# Nanobody substitutions against a bacterial Ner winged helix-turn-helix domain

The target is the Ner winged helix-turn-helix DNA-binding domain-containing protein from bacteria, and the sequence used may represent a single domain of it. The binder is a 117-residue nanobody (VHH).

Target sequence: MDKCQVVDIPSDLEKKREWIKYMLKIQGLSLAALGRKHKTSRQVVSTALYKPSPRWEHEIATALGMKPSEIWPERYDEEYEISLRHKEAS

Starting nanobody: QVQLAESGGGLVQPGGSLRLSCSASGGSGSIQAMGWYRQAPGKQRELVASILMLRNERTNYADSVKGRFTISRDNVEKRVYLEMNNLKPEDTAVYYCNAFNPGGDYWGQGTQVTVSS

A model of the two together, with the target as the first chain:
Amino acid sequence: MDKCQVVDIPSDLEKKREWIKYMLKIQGLSLAALGRKHKTSRQVVSTALYKPSPRWEHEIATALGMKPSEIWPERYDEEYEISLRHKEAS
Amino acid sequence: QVQLAESGGGLVQPGGSLRLSCSASGGSGSIQAMGWYRQAPGKQRELVASILMLRNERTNYADSVKGRFTISRDNVEKRVYLEMNNLKPEDTAVYYCNAFNPGGDYWGQGTQVTVSS
Repeated sequence: MDKCQVVDIPSDLEKKREWIKYMLKIQGLSLAALGRKHKTSRQVVSTALYKPSPRWEHEIATALGMKPSEIWPERYDEEYEISLRHKEAS
Repeated sequence: QVQLAESGGGLVQPGGSLRLSCSASGGSGSIQAMGWYRQAPGKQRELVASILMLRNERTNYADSVKGRFTISRDNVEKRVYLEMNNLKPEDTAVYYCNAFNPGGDYWGQGTQVTVSS
């Protein structure tokens, strides 16, 4: 099976944050708009730009038409992270 | 460097239709977004329609054009279209094609759309 092309996303953290904000903006969205949609603050949603926040990573990624692991690959290890979460939940 | 070539502008009567086209060429990275902006005399440039081309396609429209304009793309030729229907005098502006990748934000030269009553 051919591996899906990786979207070229800035690896520098500050540039990645600006990339996320810009992509939301051209969709007519913003971190604030996502907050209003989910009845929470812009600050809560913006946490995902700085540290792991799985719910808000998912909401941002969905808004961009992507998976969270495609935006934050360093926060996800499909084999390792799934194992840790599964073990913890059990 | 991404180069953008726009076409399809012109003069049309109210209620008429136009189709704008923009092709992108050059550049070293995949284009992640394309769109159309417009600027009327004495007004700021505003987003008209955008298409996000990451993993899954996402489109967005300004409220003033929803239901009348449609953005679409042709993956094979790196081209986007803006179908403009039921045109109004308020749609008169210079329309600019825009493209984005992590290397930069690129703009076309603009094409005049005039809707005269």

The site combines a helical face (Trp19, Tyr22, Met23, Lys25, Ile26, Gln27), an N-terminal loop (Val7 to Pro10) and a stretch from Ala63 to Glu70. Numbering is sequential along each chain, with no antibody scheme applied. No design was made or assayed; all structures and outcomes are computed. Each step is compared with the working design, the best so far, which changes only where stated.

## CDR2 beside target Gln27 and Leu64

Step 1, p.Leu52Asp, is strongly disfavored by the calculation. Binder Leu52 rests against target Met23, Ile26, Gln27 and Leu64, whereas the aspartate variant yields no reliable complex. Burying a carboxylate in this largely nonpolar patch probably costs too much desolvation.

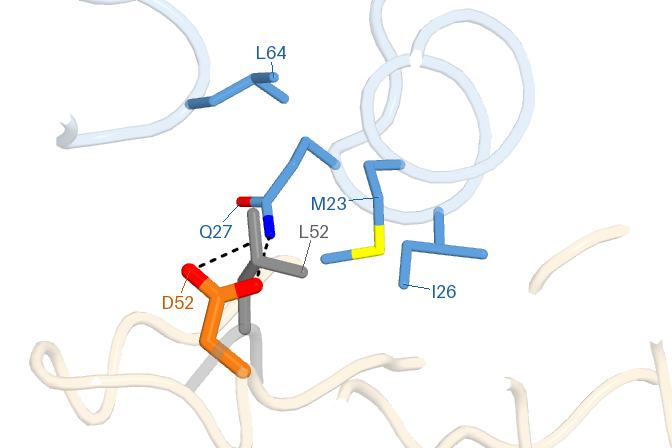
The p.Leu52Asp substitution near target Met23, Ile26, Gln27 and Leu64, with the old side chain gray, the new one orange and target residues blue, as in all close-ups. Each close-up shows one of several predicted models, with close polar atoms joined by dashes; the discussion ignores those that don't recur across predictions.

Step 2, p.Arg58Ile, leaves the ranking essentially unchanged. Binder Arg58 lies against target Gln27 and Gly65 and hydrogen-bonds to the Thr62 backbone. Isoleucine keeps only the Gly65 contact, while binder Leu54 gains one with target Met23. The arginine's hydrogen bond appears dispensable.

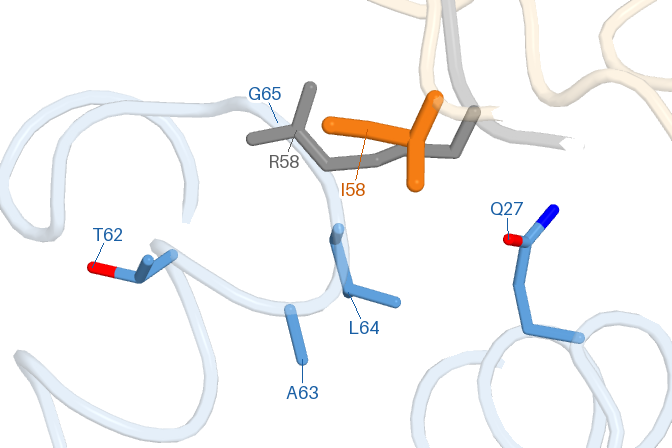
The p.Arg58Ile substitution with target Gln27 and Thr62 to Gly65.

With step 3, p.Arg58Leu, predicted affinity rises. Leucine also gives up the Thr62 bond, but it meets target Leu64 and Gly65, and its backbone hydrogen-bonds to Gln27. Because its isomer isoleucine brings no gain, shape probably matters more than the removal of charge. This variant becomes the working design.

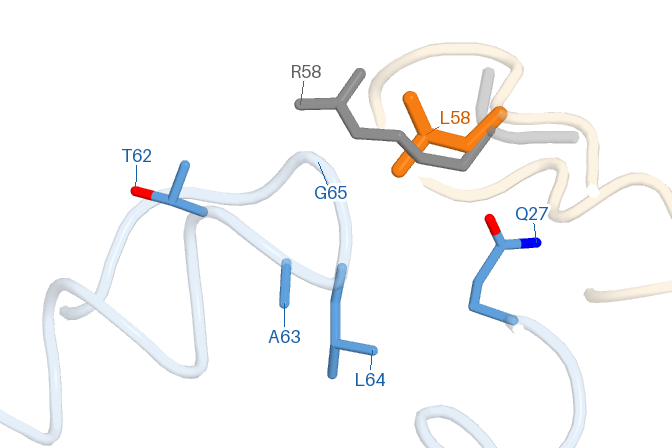
The p.Arg58Leu substitution with target Gln27 and Thr62 to Gly65.

Step 4 pairs p.Leu58Phe with p.Asn98Leu in CDR3 and ranks far worse. Binder Leu58 sits against target Leu64 and Gly65, and Asn98 only grazes target Tyr22; the variant cannot be placed with confidence. The ring may be too bulky, or leucine may disturb the base of CDR3, but the effects cannot be separated.

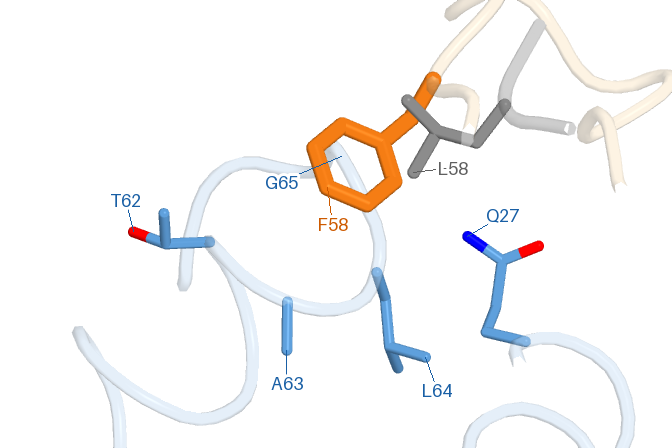
The p.Leu58Phe substitution with target Gln27 and Thr62 to Gly65.

## CDR1 and CDR3 around target Trp19 and Tyr22

Step 5, p.Ser30Thr in CDR1, is neutral in the calculation. Neither side chain touches the target consistently, so the extra methyl group presumably has little to act on. Elsewhere, binder Leu52 trades target Ile26 for Met23.

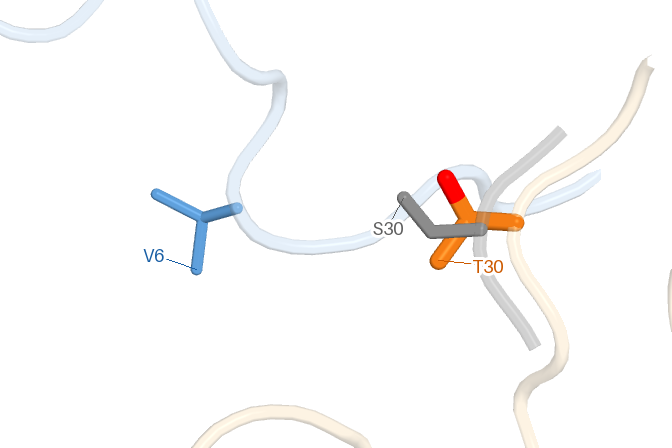
The p.Ser30Thr substitution with target Val6.

Step 6 combines p.Phe100Ile and p.Asp105Glu in CDR3, and predicted binding is stronger. Binder Phe100 covers target Trp19, Tyr22 and Met23; isoleucine leaves Trp19 and reaches Ile26. Binder Asp105 hydrogen-bonds to target Tyr22, whereas the longer glutamate lies along Tyr22 and forms a salt bridge with Lys25.

The surroundings also adjust. Binder Ala33, Leu47 and Ser50 gain packing with target Met23, Gln27 and Ile26, respectively, while binder Leu52 loses Ile26 and binder Leu58 loses Gln27 and Leu64. A closer fit to the helix and the new ion pair are both plausible causes, so neither substitution takes sole credit. Both enter the working design.

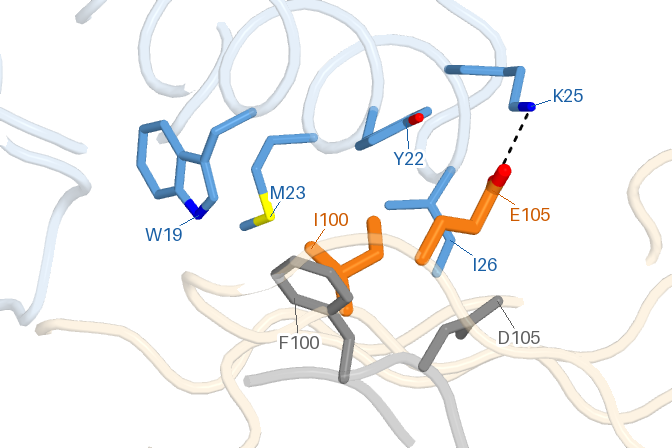
The p.Phe100Ile and p.Asp105Glu substitutions with target Trp19, Tyr22, Met23, Lys25 and Ile26.

After step 7, p.Ile100Leu, predicted affinity falls. Leucine retains target Tyr22 and Met23 but misses Ile26, and binder Leu47 loses target Gln27. The two isomers are similarly hydrophobic, which suggests that isoleucine's branching at the beta carbon fits this surface better.

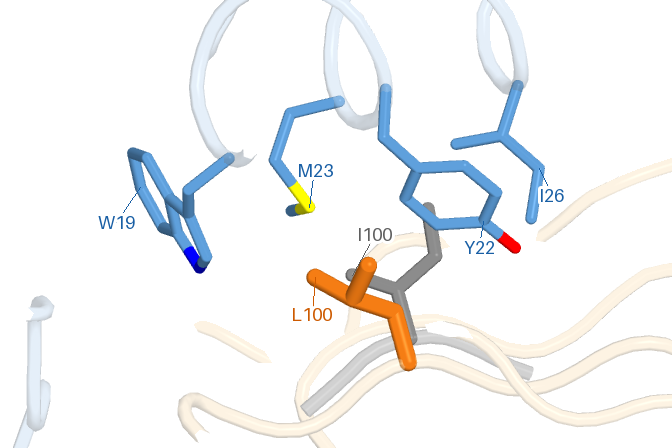
The p.Ile100Leu substitution with target Trp19, Tyr22, Met23 and Ile26.

Step 8, p.Gln32Asn in CDR1, is favored by the calculation. Both amides hydrogen-bond to target Trp19 and the Asp8 backbone and lie against Trp19. Asparagine also contacts Met23, and binder Pro102 gains target Ile9. The shorter side chain may let the surfaces sit closer while preserving the polar bonds. Asn32 is carried forward.

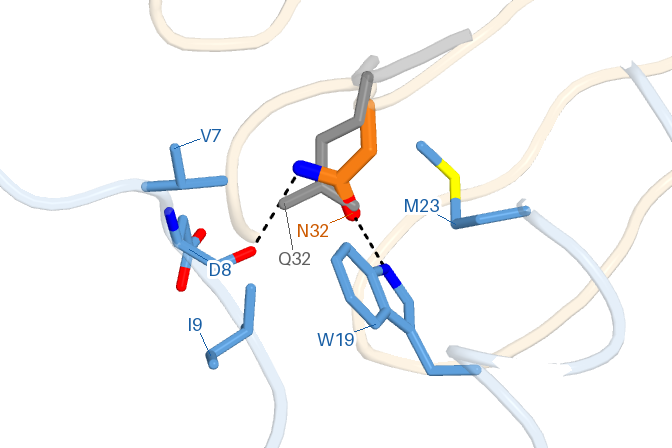
The p.Gln32Asn substitution with target Val7 to Ile9, Trp19 and Met23.

Step 9, p.Pro102Ile with p.Glu105Trp, makes predicted binding much weaker. Like proline, binder Ile102 contacts target Asp8, Ile9 and Pro10. Binder Trp105 stays against target Tyr22 but cannot replace glutamate's salt bridge with Lys25. That loss may contribute, as may removing proline's restraint on CDR3.

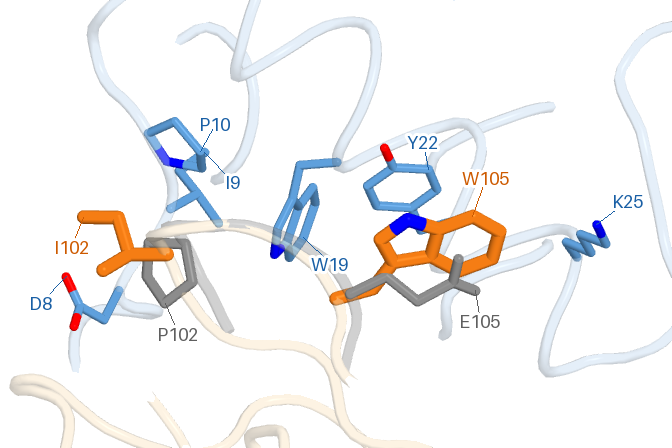
The p.Pro102Ile and p.Glu105Trp substitutions with target Asp8 to Pro10, Trp19, Tyr22 and Lys25.

## Polar contacts and packing along the target helix

Step 10 introduces p.Ser50Gln in CDR2 and p.Asn101Asp in CDR3, and ranks far worse. Binder Ser50 nestles against target Ile26 and hydrogen-bonds to its backbone, while Asn101 merely brushes target Trp19. No dependable binding mode emerges for the variant. Glutamine may be too long for the serine's space, though the added charge could also be responsible.

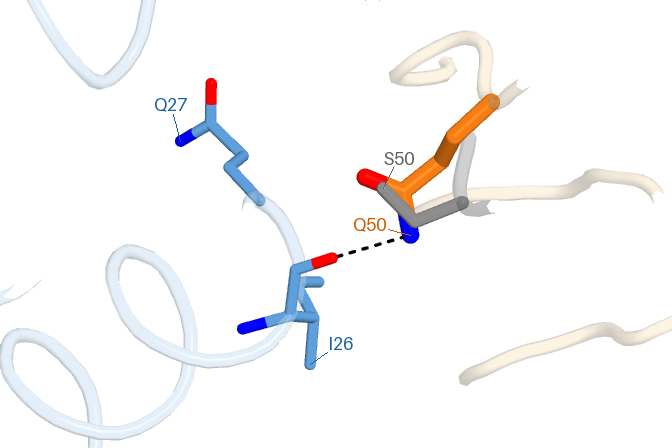
The p.Ser50Gln substitution with target Ile26 and Gln27.

In step 11, p.Asn32Val with p.Glu105Asp, predicted affinity falls sharply. The modelled complex becomes uncertain. Valine cannot make binder Asn32's side-chain hydrogen bonds at target Asp8 and Trp19, and aspartate may fall short of target Lys25. Earlier designs accommodate Asp105, which casts suspicion on valine without isolating it.

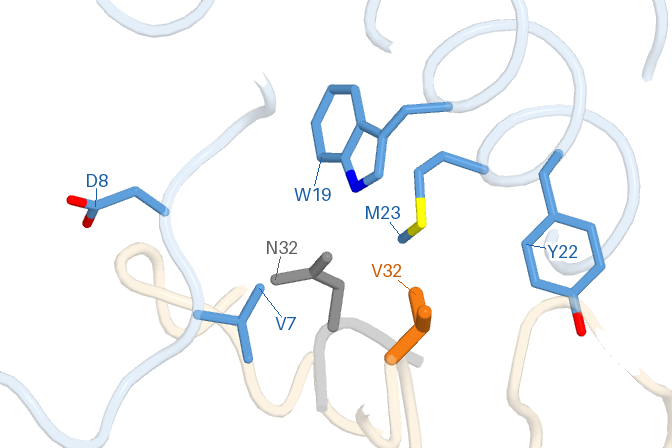
The p.Asn32Val substitution with target Val7, Asp8, Trp19, Tyr22 and Met23.

Step 12, p.Asn32Glu alone, is heavily disfavored. The contacts of binder Asn32 with target Asp8, Trp19 and Met23 give way to an unreliable placement. Glutamine, of similar size, is accommodated here, so the likely problem is the carboxylate: it cannot donate a hydrogen bond and brings negative charge near Asp8.

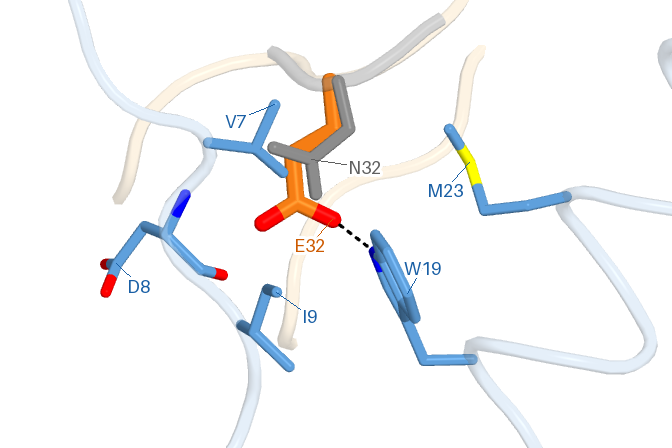
The p.Asn32Glu substitution with target Val7 to Ile9, Trp19 and Met23.

Step 13, p.Ser50Trp with p.Ile100Val, gives much weaker predicted binding. Both original binder residues touch target Ile26, and the variant has no convincing arrangement on the target. Tryptophan could crowd the helix, while valine could leave a gap beside target Tyr22 and Met23; their shares are unresolved.

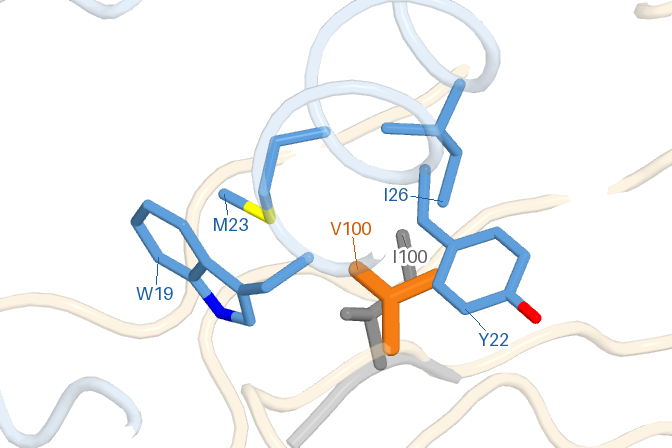
The p.Ile100Val substitution, laid onto the earlier design's pose, with target Trp19, Tyr22, Met23 and Ile26.

## The CDR2 tip and the interface margins

Step 14, p.Leu54Ala, ranks worse. Binder Leu54 contacts target Val7, Met23 and Met66, whereas alanine scarcely reaches Val7. Binder Leu52 also loses target Leu64, and a new hydrogen bond from binder Ser30 to target Asp8 does not compensate. A methyl group may be too small here.

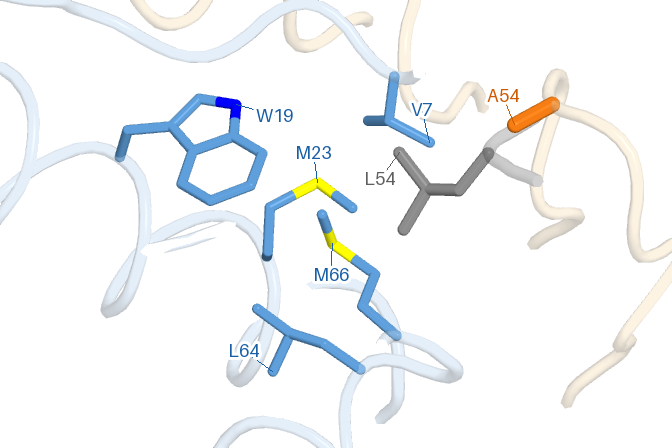
The p.Leu54Ala substitution with target Val7, Trp19, Met23, Leu64 and Met66.

Predicted binding is weaker in step 15, p.Arg55Tyr. Binder Arg55 forms a salt bridge with target Glu70; tyrosine instead lies against Val6, Val7 and Glu70. The added packing apparently does not make up for the flexible, charged side chain.

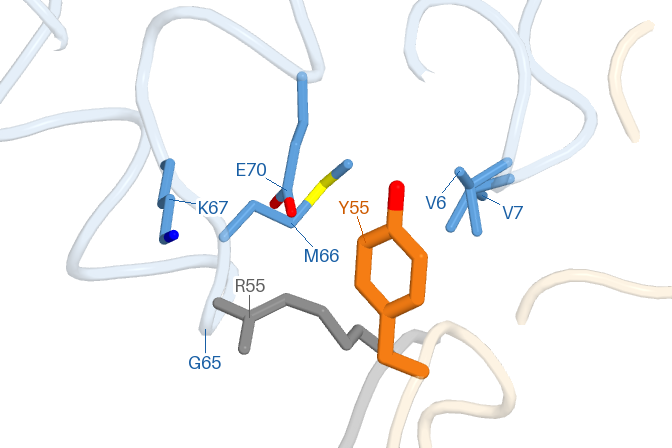
The p.Arg55Tyr substitution with target Val6, Val7, Gly65 to Lys67 and Glu70.

Step 16, p.Arg55Leu with p.Pro102Asp, is strongly disfavored. No trustworthy complex is obtained. Leucine cannot pair with target Glu70, and aspartate places a negative charge where binder Pro102 meets target Asp8, Ile9 and Pro10. Either change could account for the result.

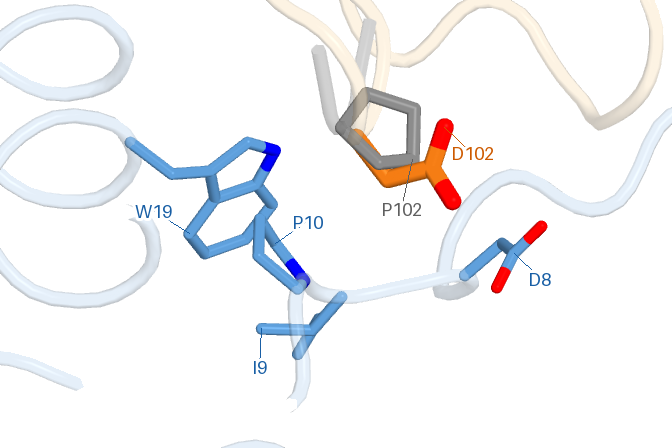
The p.Pro102Asp substitution with target Asp8 to Pro10 and Trp19.

Step 17, p.Leu54Asp, ranks about the same as the working design. Aspartate keeps target Val7 but loses Met23 and Met66. Binder Arg55 exchanges its Glu70 salt bridge for packing on target Val7 and Met66, and binder Leu52 loses target Gln27 and Leu64. The contacts do not clearly explain why aspartate is tolerated when alanine is not, although Arg55 may partly compensate. Neither a hydrophobic residue at 54 nor the Glu70 bridge seems strictly required.

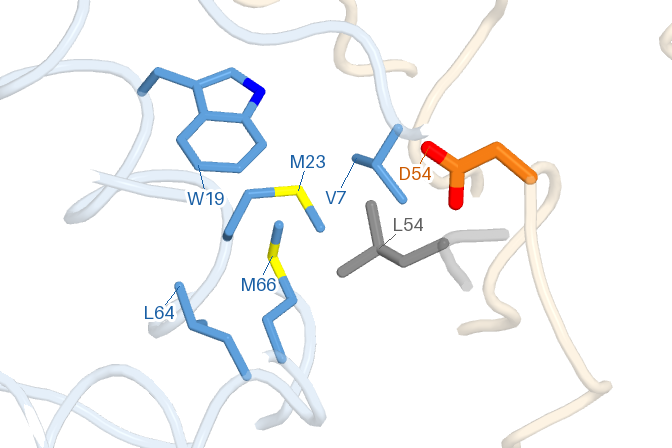
The p.Leu54Asp substitution with target Val7, Trp19, Met23, Leu64 and Met66.

Step 18 combines p.Gly35Phe in CDR1 with p.Asn101Tyr in CDR3, and predicted affinity drops steeply. Binder Gly35 and Asn101 lie just within reach of target Ile26 and Trp19, respectively, and the variant finds no well-defined position. Either aromatic ring might obstruct the interface or distort the nanobody; light contact need not mean spare room.

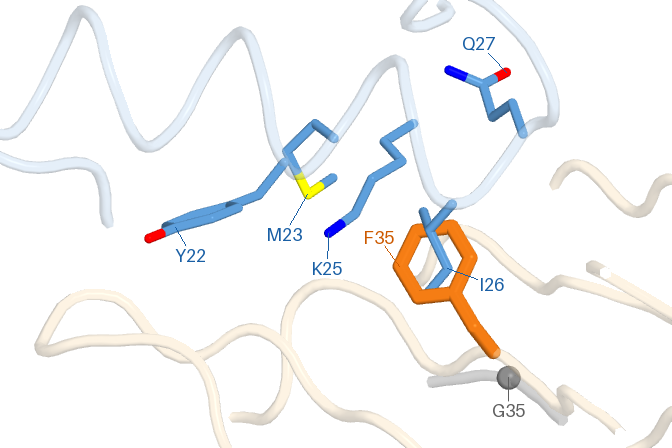
The p.Gly35Phe substitution, laid onto the earlier design's pose, with target Tyr22, Met23 and Lys25 to Gln27.

## The resulting interface

The best design is that of step 8, carrying p.Gln32Asn, p.Arg58Leu, p.Phe100Ile and p.Asp105Glu. It ranks far better than the starting nanobody, and its interface is predicted with moderate confidence.

Final nanobody: QVQLAESGGGLVQPGGSLRLSCSASGGSGSINAMGWYRQAPGKQRELVASILMLRNELTNYADSVKGRFTISRDNVEKRVYLEMNNLKPEDTAVYYCNAINPGGEYWGQGTQVTVSS

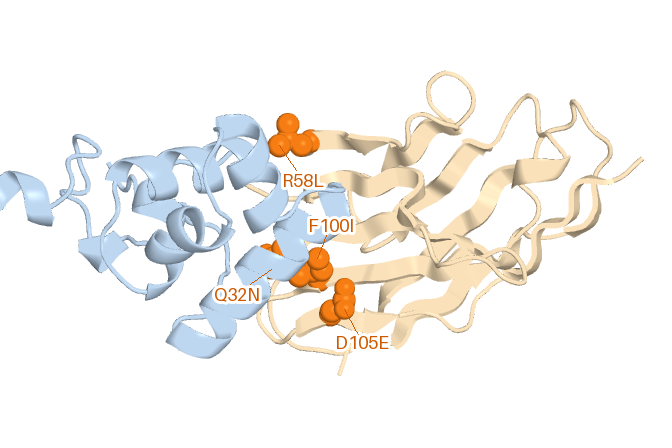
The final complex, with the target pale blue, the binder pale orange and side chains that differ from the start as orange spheres.

The predictions favor closely fitted aliphatic side chains over target Tyr22, Met23, Ile26 and Leu64: isoleucine rather than leucine at binder position 100, and leucine at 52, supported by Ala33 and Leu47. Leucine is also preferred at 58, although it keeps no steady target contact in the final model.

Around this core, they favor a short neutral amide at binder position 32 for target Trp19 and the Asp8 backbone, and arginine over tyrosine at 55 near target Glu70. Binder Ser50 bonds to the target Ile26 backbone, Pro102 meets target Asp8 to Pro10, and Glu105 reaches target Lys25, but these three positions are varied only in pairs. Position 30 accepts threonine, and 54 accepts aspartate but is worse as alanine.

The clearest changes to avoid are acidic residues at binder positions 32 and 52. The paired substitutions also suggest, less certainly, avoiding added bulk at 35 and 50, aromatic residues at 58, 101 and 105, and replacement of Pro102.